The target is a Bacteroidota protein containing a histidine kinase/HSP90-like ATPase domain, and the sequence used here may be just one domain of it.

Target sequence: MKSYDVIINHKGNIDLAVIDSILLRLKNYIQDKQLDIVTRKRLYTLAVECLDNIYKHADNLEFHQDMFVEFPPRFIIEKIGEDYMIHTGNVIFEKNKEKITNKINKINSHDQNEINKLYKRALMHAEISDKGGAGLGLIVMARSTGQKIKYDFEKINDKFFYFAMQLTLKK

The site is mostly helical. It combines charged target residues (Asp20, Lys27, Arg40, Lys41, Glu49, Asp52, Arg143) with largely nonpolar ones (Leu23, Tyr44, Val48, Leu123, Met124, Leu136, Val140). The starting design, a 78-residue minibinder, meets it through its second, third and fourth helices and nearby loops.

Starting sequence: MRETVEKLKILVKEDKEEFYKVLKELLIILAKEKKKGEESSLSKEDLKELDEAVDAFPMIWGRLPQDIRYLAYIVLDQ

The predicted pose of the binder on its target:
């Protein structure tokens, strides 16, 4: 029977202070469990990119804060056996559903060698600027896990969906 | 550039703001070299030591800003 541990289970608003708090808890877990450097870097990178993604979507909802009460952002890290599972959830505008779907499906159509090439190509085209490389988060996630991004949308109403992702970091 | 990497190894523990400044300046140079297909100004050993300094930062201070993170991905995460 595989072991099971909940490392992070956050439900609620995700602002910059909350992101820092979550990452501090993850840092403490990494240090307490003495994770090897490869696993530590991958897990921390995944967490940062996922939390930035949730934060970005929350920022886009600026005039719809009532949505956070009924459909709060979620960020969960679990350990199942030797594997780590990251679950995210957040509200998105309906108009963004197809764009997100197309981006994830394109990434998921690539095997590991292809995703490495896509990652390198995306970095080569990224603007070296104070803004950084917008839009690289999903590619970074896929490269870090070496696994397909699982996702789902649940319709809330005509304007909004609840977007869920699941990432698996296999040891 | 070896001296800059040694400076960063000290700064990561002692001065968050100066670490950011020195790191960002170095990473911009290295990222430009990489995008042009030029050889790196740093040896493989120095790049490894730079990677170790960057990796230590979140364990001491927290999340790197996104612009610095993505520069580091360009330079270090090959």

Each design is compared with the template, the best design up to that point. The structures are computed, as is every verdict on whether a mutation strengthens, weakens or maintains binding; none is measured.

## Design 1

R69N/Y73F comes out far behind in the prediction. In the template's fourth helix, Arg69 forms salt bridges with target Glu49 and Asp52 and rests against Val48, while binder Tyr73 hydrogen-bonds to the same Glu49. Asparagine lacks the charge and reach of arginine, and phenylalanine lacks the hydroxyl. The variant has no reliable pose, plausibly because this acidic patch loses partners, but the two effects cannot be separated.

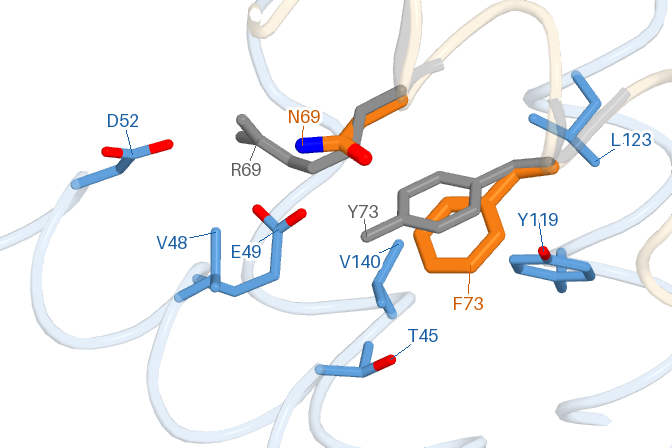
R69N/Y73F laid onto the template's pose near target Val48, Glu49 and Asp52, with old side chains gray, new ones orange and target residues blue. The close-ups each come from a single predicted structure, whose polar contacts are dashed; the discussion ignores those that don't recur across predictions.

## Design 2

K35L finishes about level with the template. Lys35, in the binder's second helix, touches target Met124 and Ile128 and hydrogen-bonds to the Ala126 backbone. Leucine cannot make that bond and lies against target Lys120 and Met124 in a shifted pose. Binder Tyr70 gains contacts while Asp55 and Met59 lose some, so the changes may cancel. The template stays.

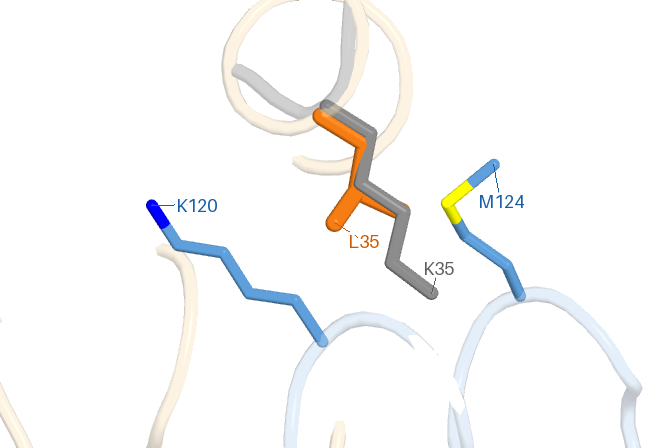
K35L beside target Lys120 and Met124, with the old binder laid onto the new pose.

## Design 3

With Y20Q/P58V, the design comes out far ahead in the prediction and becomes the template. Position 20, in the second helix, has no lasting target contact before or after. Position 58, in the third, sits against target Tyr44 as either proline or valine, and neighboring Met59 trades that tyrosine for target Gln31. These small differences do not explain the gain. Replacing proline may steady the helix by restoring a backbone NH, but neither mutation is tested alone.

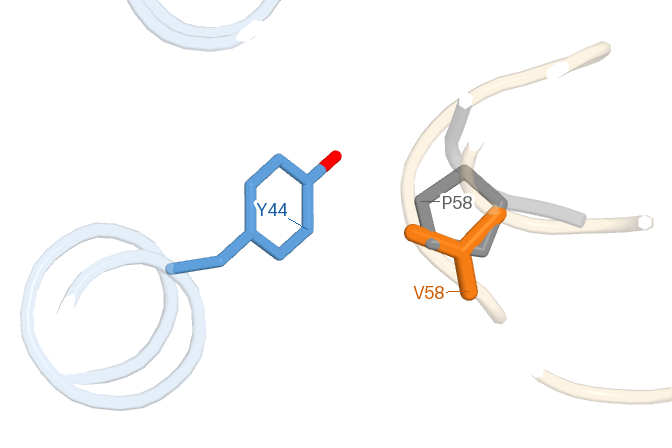
P58V next to target Tyr44.

## Design 4

D55N/R69G falls far behind the template, and no dependable pose emerges. Asp55, in the binder's third helix, normally pairs with target Arg40 and touches Lys41. Asparagine keeps its size but not its charge. Glycine removes the side chain that bridges target Glu49 and Asp52, and it also tends to loosen helices. Either loss could contribute.

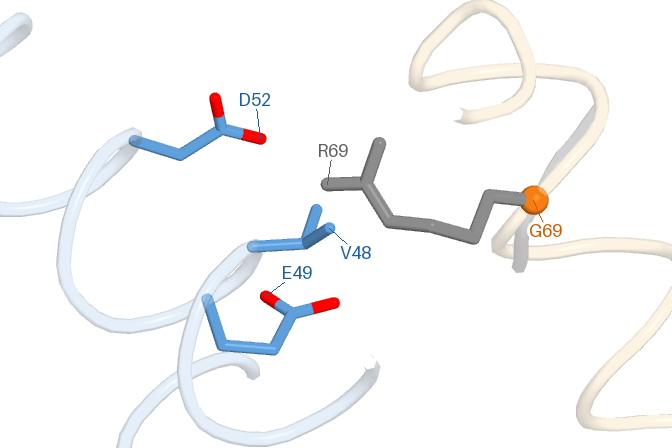
R69G laid onto the template's pose, facing target Val48, Glu49 and Asp52.

## Design 5

For I74F, the prediction is essentially unchanged. Ile74, in the fourth helix, contacts target Leu123, and the larger ring reaches Met124 as well. Meanwhile, binder Lys34 loses touch with Met124 and Lys35 gives up its bond to target Ala126. This nonpolar patch seems to accept extra bulk with no net benefit, and the mutation is not kept.

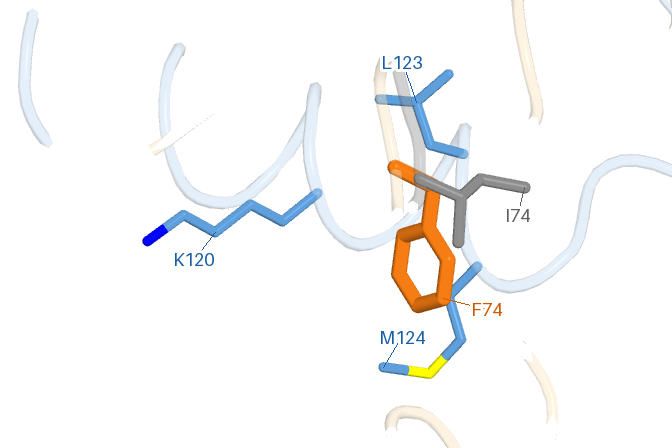
I74F among target Lys120, Leu123 and Met124.

## Design 6

The prediction puts R63K/L71I far behind. From a binder loop, Arg63 lies along target Ile19, Leu23 and Val48, forms a salt bridge with Asp20 and makes a backbone hydrogen bond with Tyr44. Leu71, in the fourth helix, touches target Ile128. Both mutations look conservative, yet the variant has no reliable pose. Lysine may be a poor substitute for arginine's broad, flat tip, although isoleucine's branching could also matter.

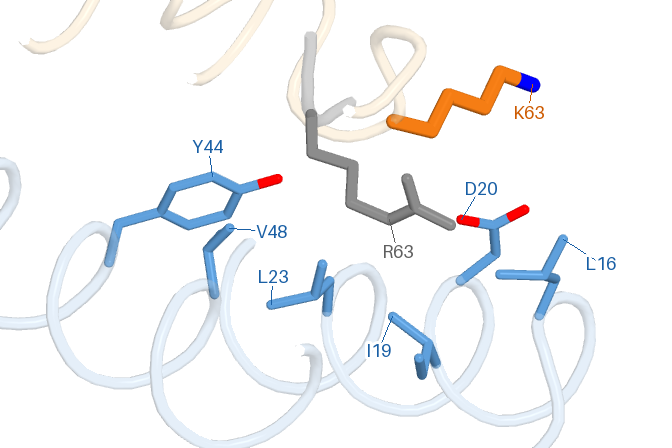
R63K laid onto the template's pose near target Ile19, Asp20, Leu23, Tyr44 and Val48.

## Design 7

D51Q/R63K comes out far behind in the prediction, again without a trustworthy pose. Glutamine removes the charge with which Asp51, in the third helix, pairs with target Lys41. R63K is common to this design and the previous one, which suggests that position 63 needs more than a positive charge. Each design carries a second mutation, however, so the case is not settled.

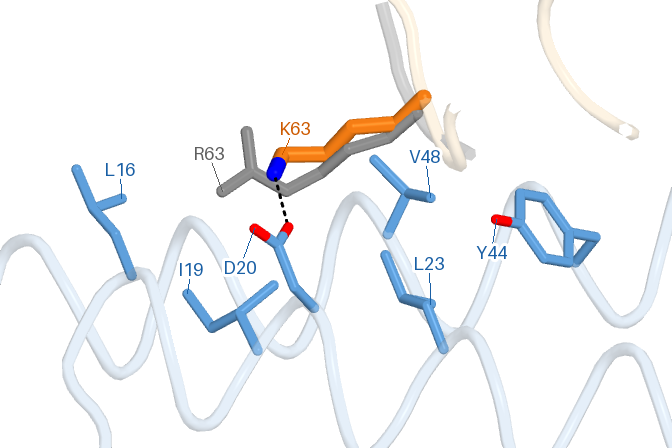
R63K with target Ile19, Asp20, Leu23, Tyr44 and Val48.

## Design 8

D55W/I74V roughly ties with the template, which is retained. Tryptophan gives up the salt bridge to target Arg40 but lies against Lys41 and Tyr44, and this packing may compensate. The smaller valine at position 74 still reaches target Leu123. Binder Lys35 loses its bond to the target's Ala126 backbone at no evident net cost.

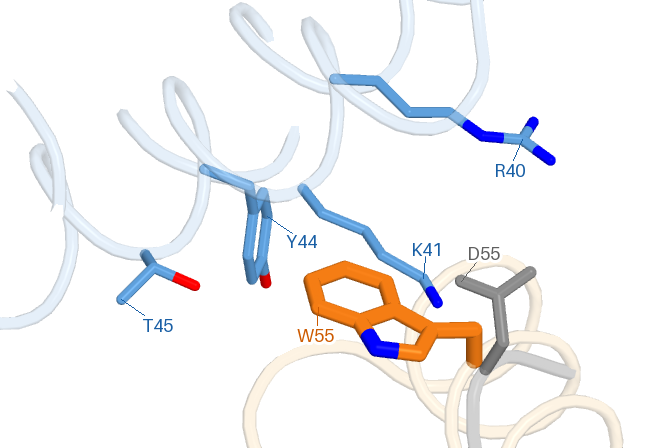
D55W beside target Arg40, Lys41 and Tyr44.

## Design 9

K34M/I74L comes out ahead in the prediction, and both mutations are carried forward. In the second helix, methionine keeps the contact that Lys34 makes with target Met124, now without a charge. Leu74 extends from target Leu123 to Met124, and binder Tyr70 also comes to touch Leu123, while Lys35 loses its bond to target Ala126. A better nonpolar fit is a reasonable inference. Reaching Met124 is unlikely to be the whole explanation, since phenylalanine does so without a gain.

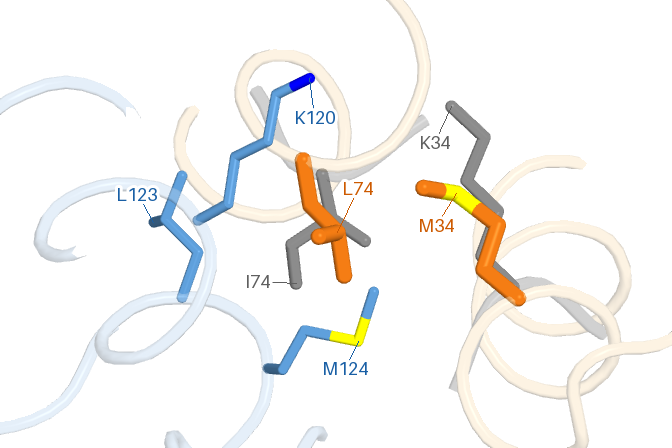
K34M/I74L near target Lys120, Leu123 and Met124.

## Design 10

R69S lands far behind the new template. The short serine holds no stable contact, so position 69 loses target Val48, Glu49 and Asp52. Binder Arg63 and Gln66 pick up Asp52, but Arg63 lets go of target Tyr44 and Val48. This single mutation isolates the importance of Arg69, probably as a long, positive partner for the acidic patch.

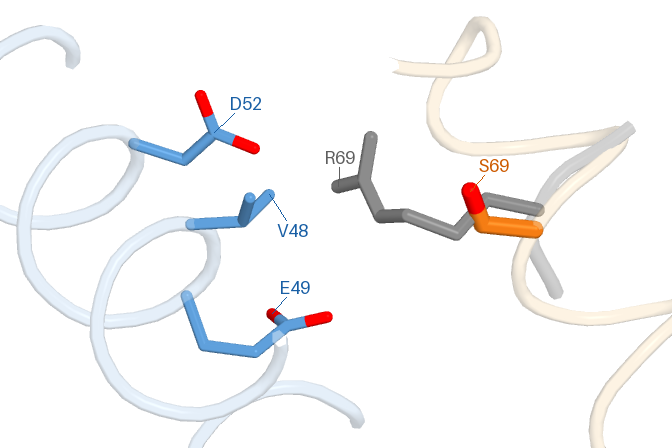
R69S opposite target Val48, Glu49 and Asp52.

## Design 11

Q66I/R69L also trails by a wide margin in the prediction. Gln66, in the fourth helix, touches target Gly132, and isoleucine adds contact with Asp52. Leu69 preserves the packing against target Val48 but cannot form salt bridges, and binder Arg63 again loses target Tyr44 and Val48. Nonpolar contact appears insufficient beside these carboxylates, though the share due to Q66I is unknown.

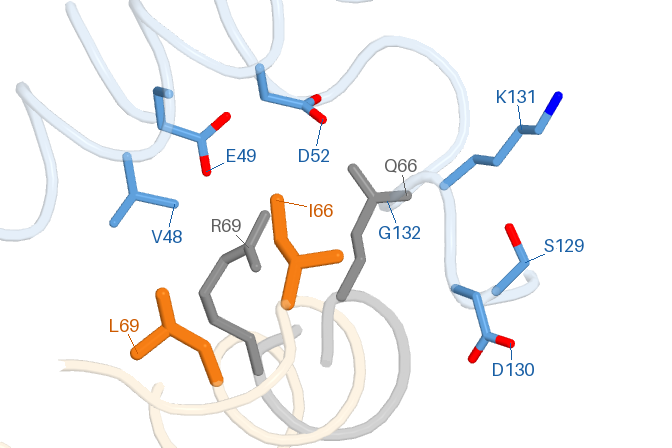
Q66I/R69L near target Val48, Glu49, Asp52 and Gly132.

## Design 12

D51T/Y70R comes out far behind in the prediction. Threonine loses the salt bridge to target Lys41 and finds no lasting replacement. Tyr70, in the fourth helix, hydrogen-bonds to target Glu49 while packing against Leu123 and Leu136. Arginine touches Ala126 and Leu136 instead and, despite its charge, does not pair with Glu49. The pose shifts, and binder Val58 leaves target Tyr44. A ring with a polar tip may suit this mixed surface better, but both mutations could contribute.

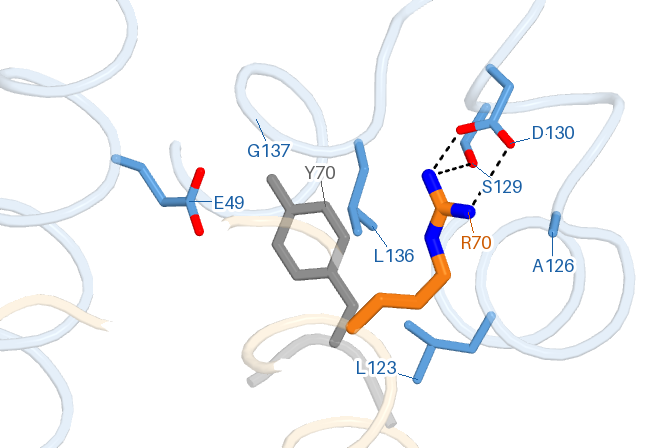
Y70R among target Glu49, Leu123, Ala126 and Leu136.

## Design 13

K35L, applied to the current template, comes out ahead in the prediction and is adopted. Lys35 here only touches target Met124, whereas leucine covers Lys120 too. Binder Gln66 gains a hydrogen bond to target Asp52, and Tyr70 adds contact with Val140 and a backbone hydrogen bond with Tyr119. Binder Met34, Asp55 and Met59 lose some packing. The same mutation is neutral in design 2; one possible reason for the difference is that lysine's bond to target Ala126 is now already gone, leaving less to sacrifice.

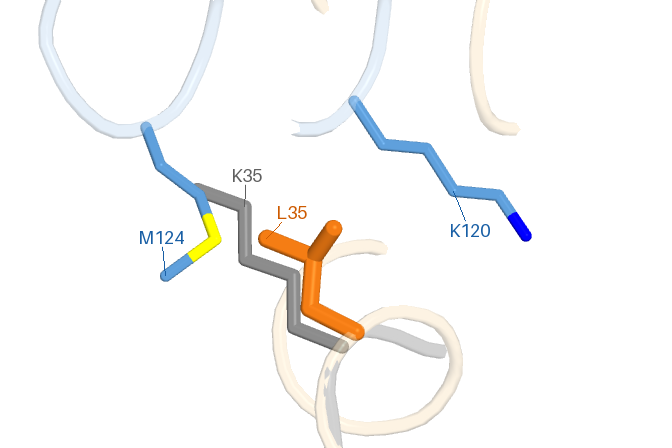
K35L against target Lys120 and Met124, with the old binder laid onto the new pose.

## Design 14

D55Q comes out behind in the prediction. Glutamine exchanges the salt bridge with target Arg40 for contact with Lys41, and binder Gln66 switches from target Asp52 to Lys56. The charge pair appears useful. Glutamine lacks the broad surface that may let tryptophan compensate for its loss in design 8.

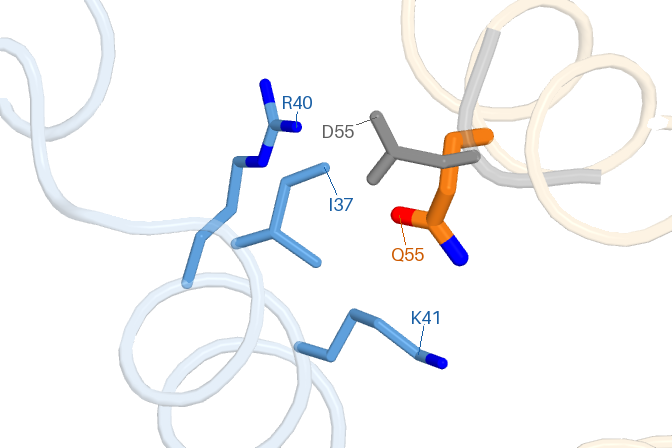
D55Q near target Ile37, Arg40 and Lys41.

## Design 15

The prediction leaves D51Q/G62D far behind. Gly62, in a binder loop, only grazes target Lys27 and Tyr44; aspartate forms a salt bridge with the first and a backbone hydrogen bond with the second. However, Gln51 loses target Lys41, binder Met59 loses its backbone bond to Lys27, and Val58 leaves Tyr44. The new salt bridge may cost more than it adds, or the lost charge at position 51 may dominate.

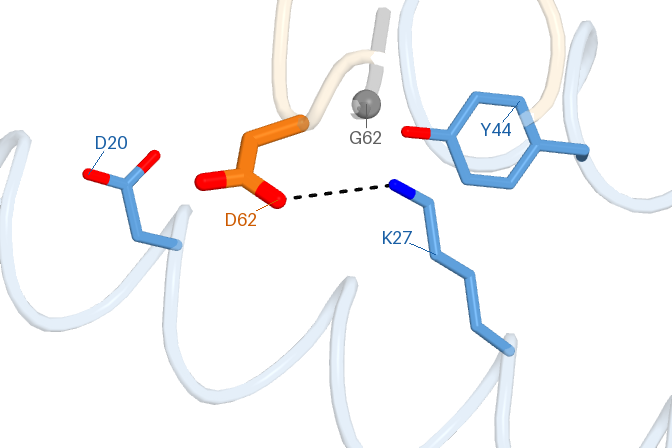
G62D with target Asp20, Lys27 and Tyr44.

## Final design and target preferences

Design 13 is the best overall. It carries Y20Q/K34M/K35L/P58V/I74L, comes out far ahead of the start in the prediction and has a confidently modelled interface.

Final sequence: MRETVEKLKILVKEDKEEFQKVLKELLIILAKEMLKGEESSLSKEDLKELDEAVDAFVMIWGRLPQDIRYLAYLVLDQ

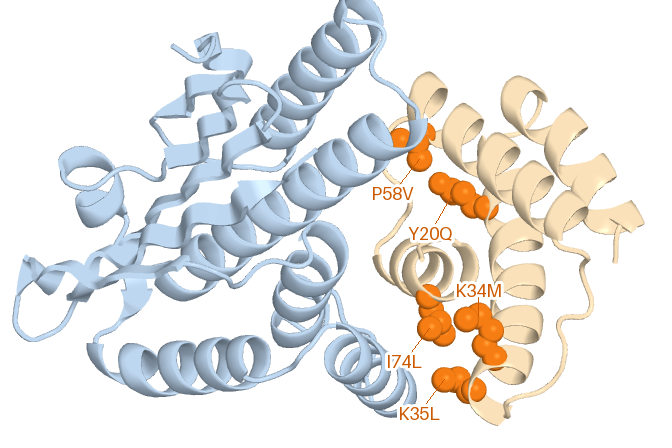
The final complex, with the target pale blue, the binder pale orange and side chains that differ from the start as orange spheres.

The predictions most clearly favor arginine at binder position 69, spanning target Glu49 and Asp52; short or nonpolar replacements are best avoided. They also support Tyr70 and Tyr73, which bond to Glu49 while packing against the target, and Arg63, which joins target Asp20 to the nonpolar Leu23 and Val48. Evidence for those three comes only from paired mutations.

Opposite target Lys41 and Arg40, the predictions favor aspartates at binder positions 51 and 55. Position 51 is never changed alone, and position 55 tolerates tryptophan alongside I74V. Around target Lys120, Leu123 and Met124, they favor nonpolar side chains: leucine at 35 and 74, the latter introduced with Met34, though several sizes fit at 74. Val58, against target Tyr44, is favored together with Gln20. Overall, the predictions favor refining the nonpolar packing while preserving the charge pairs, and caution against treating lysine as equivalent to arginine.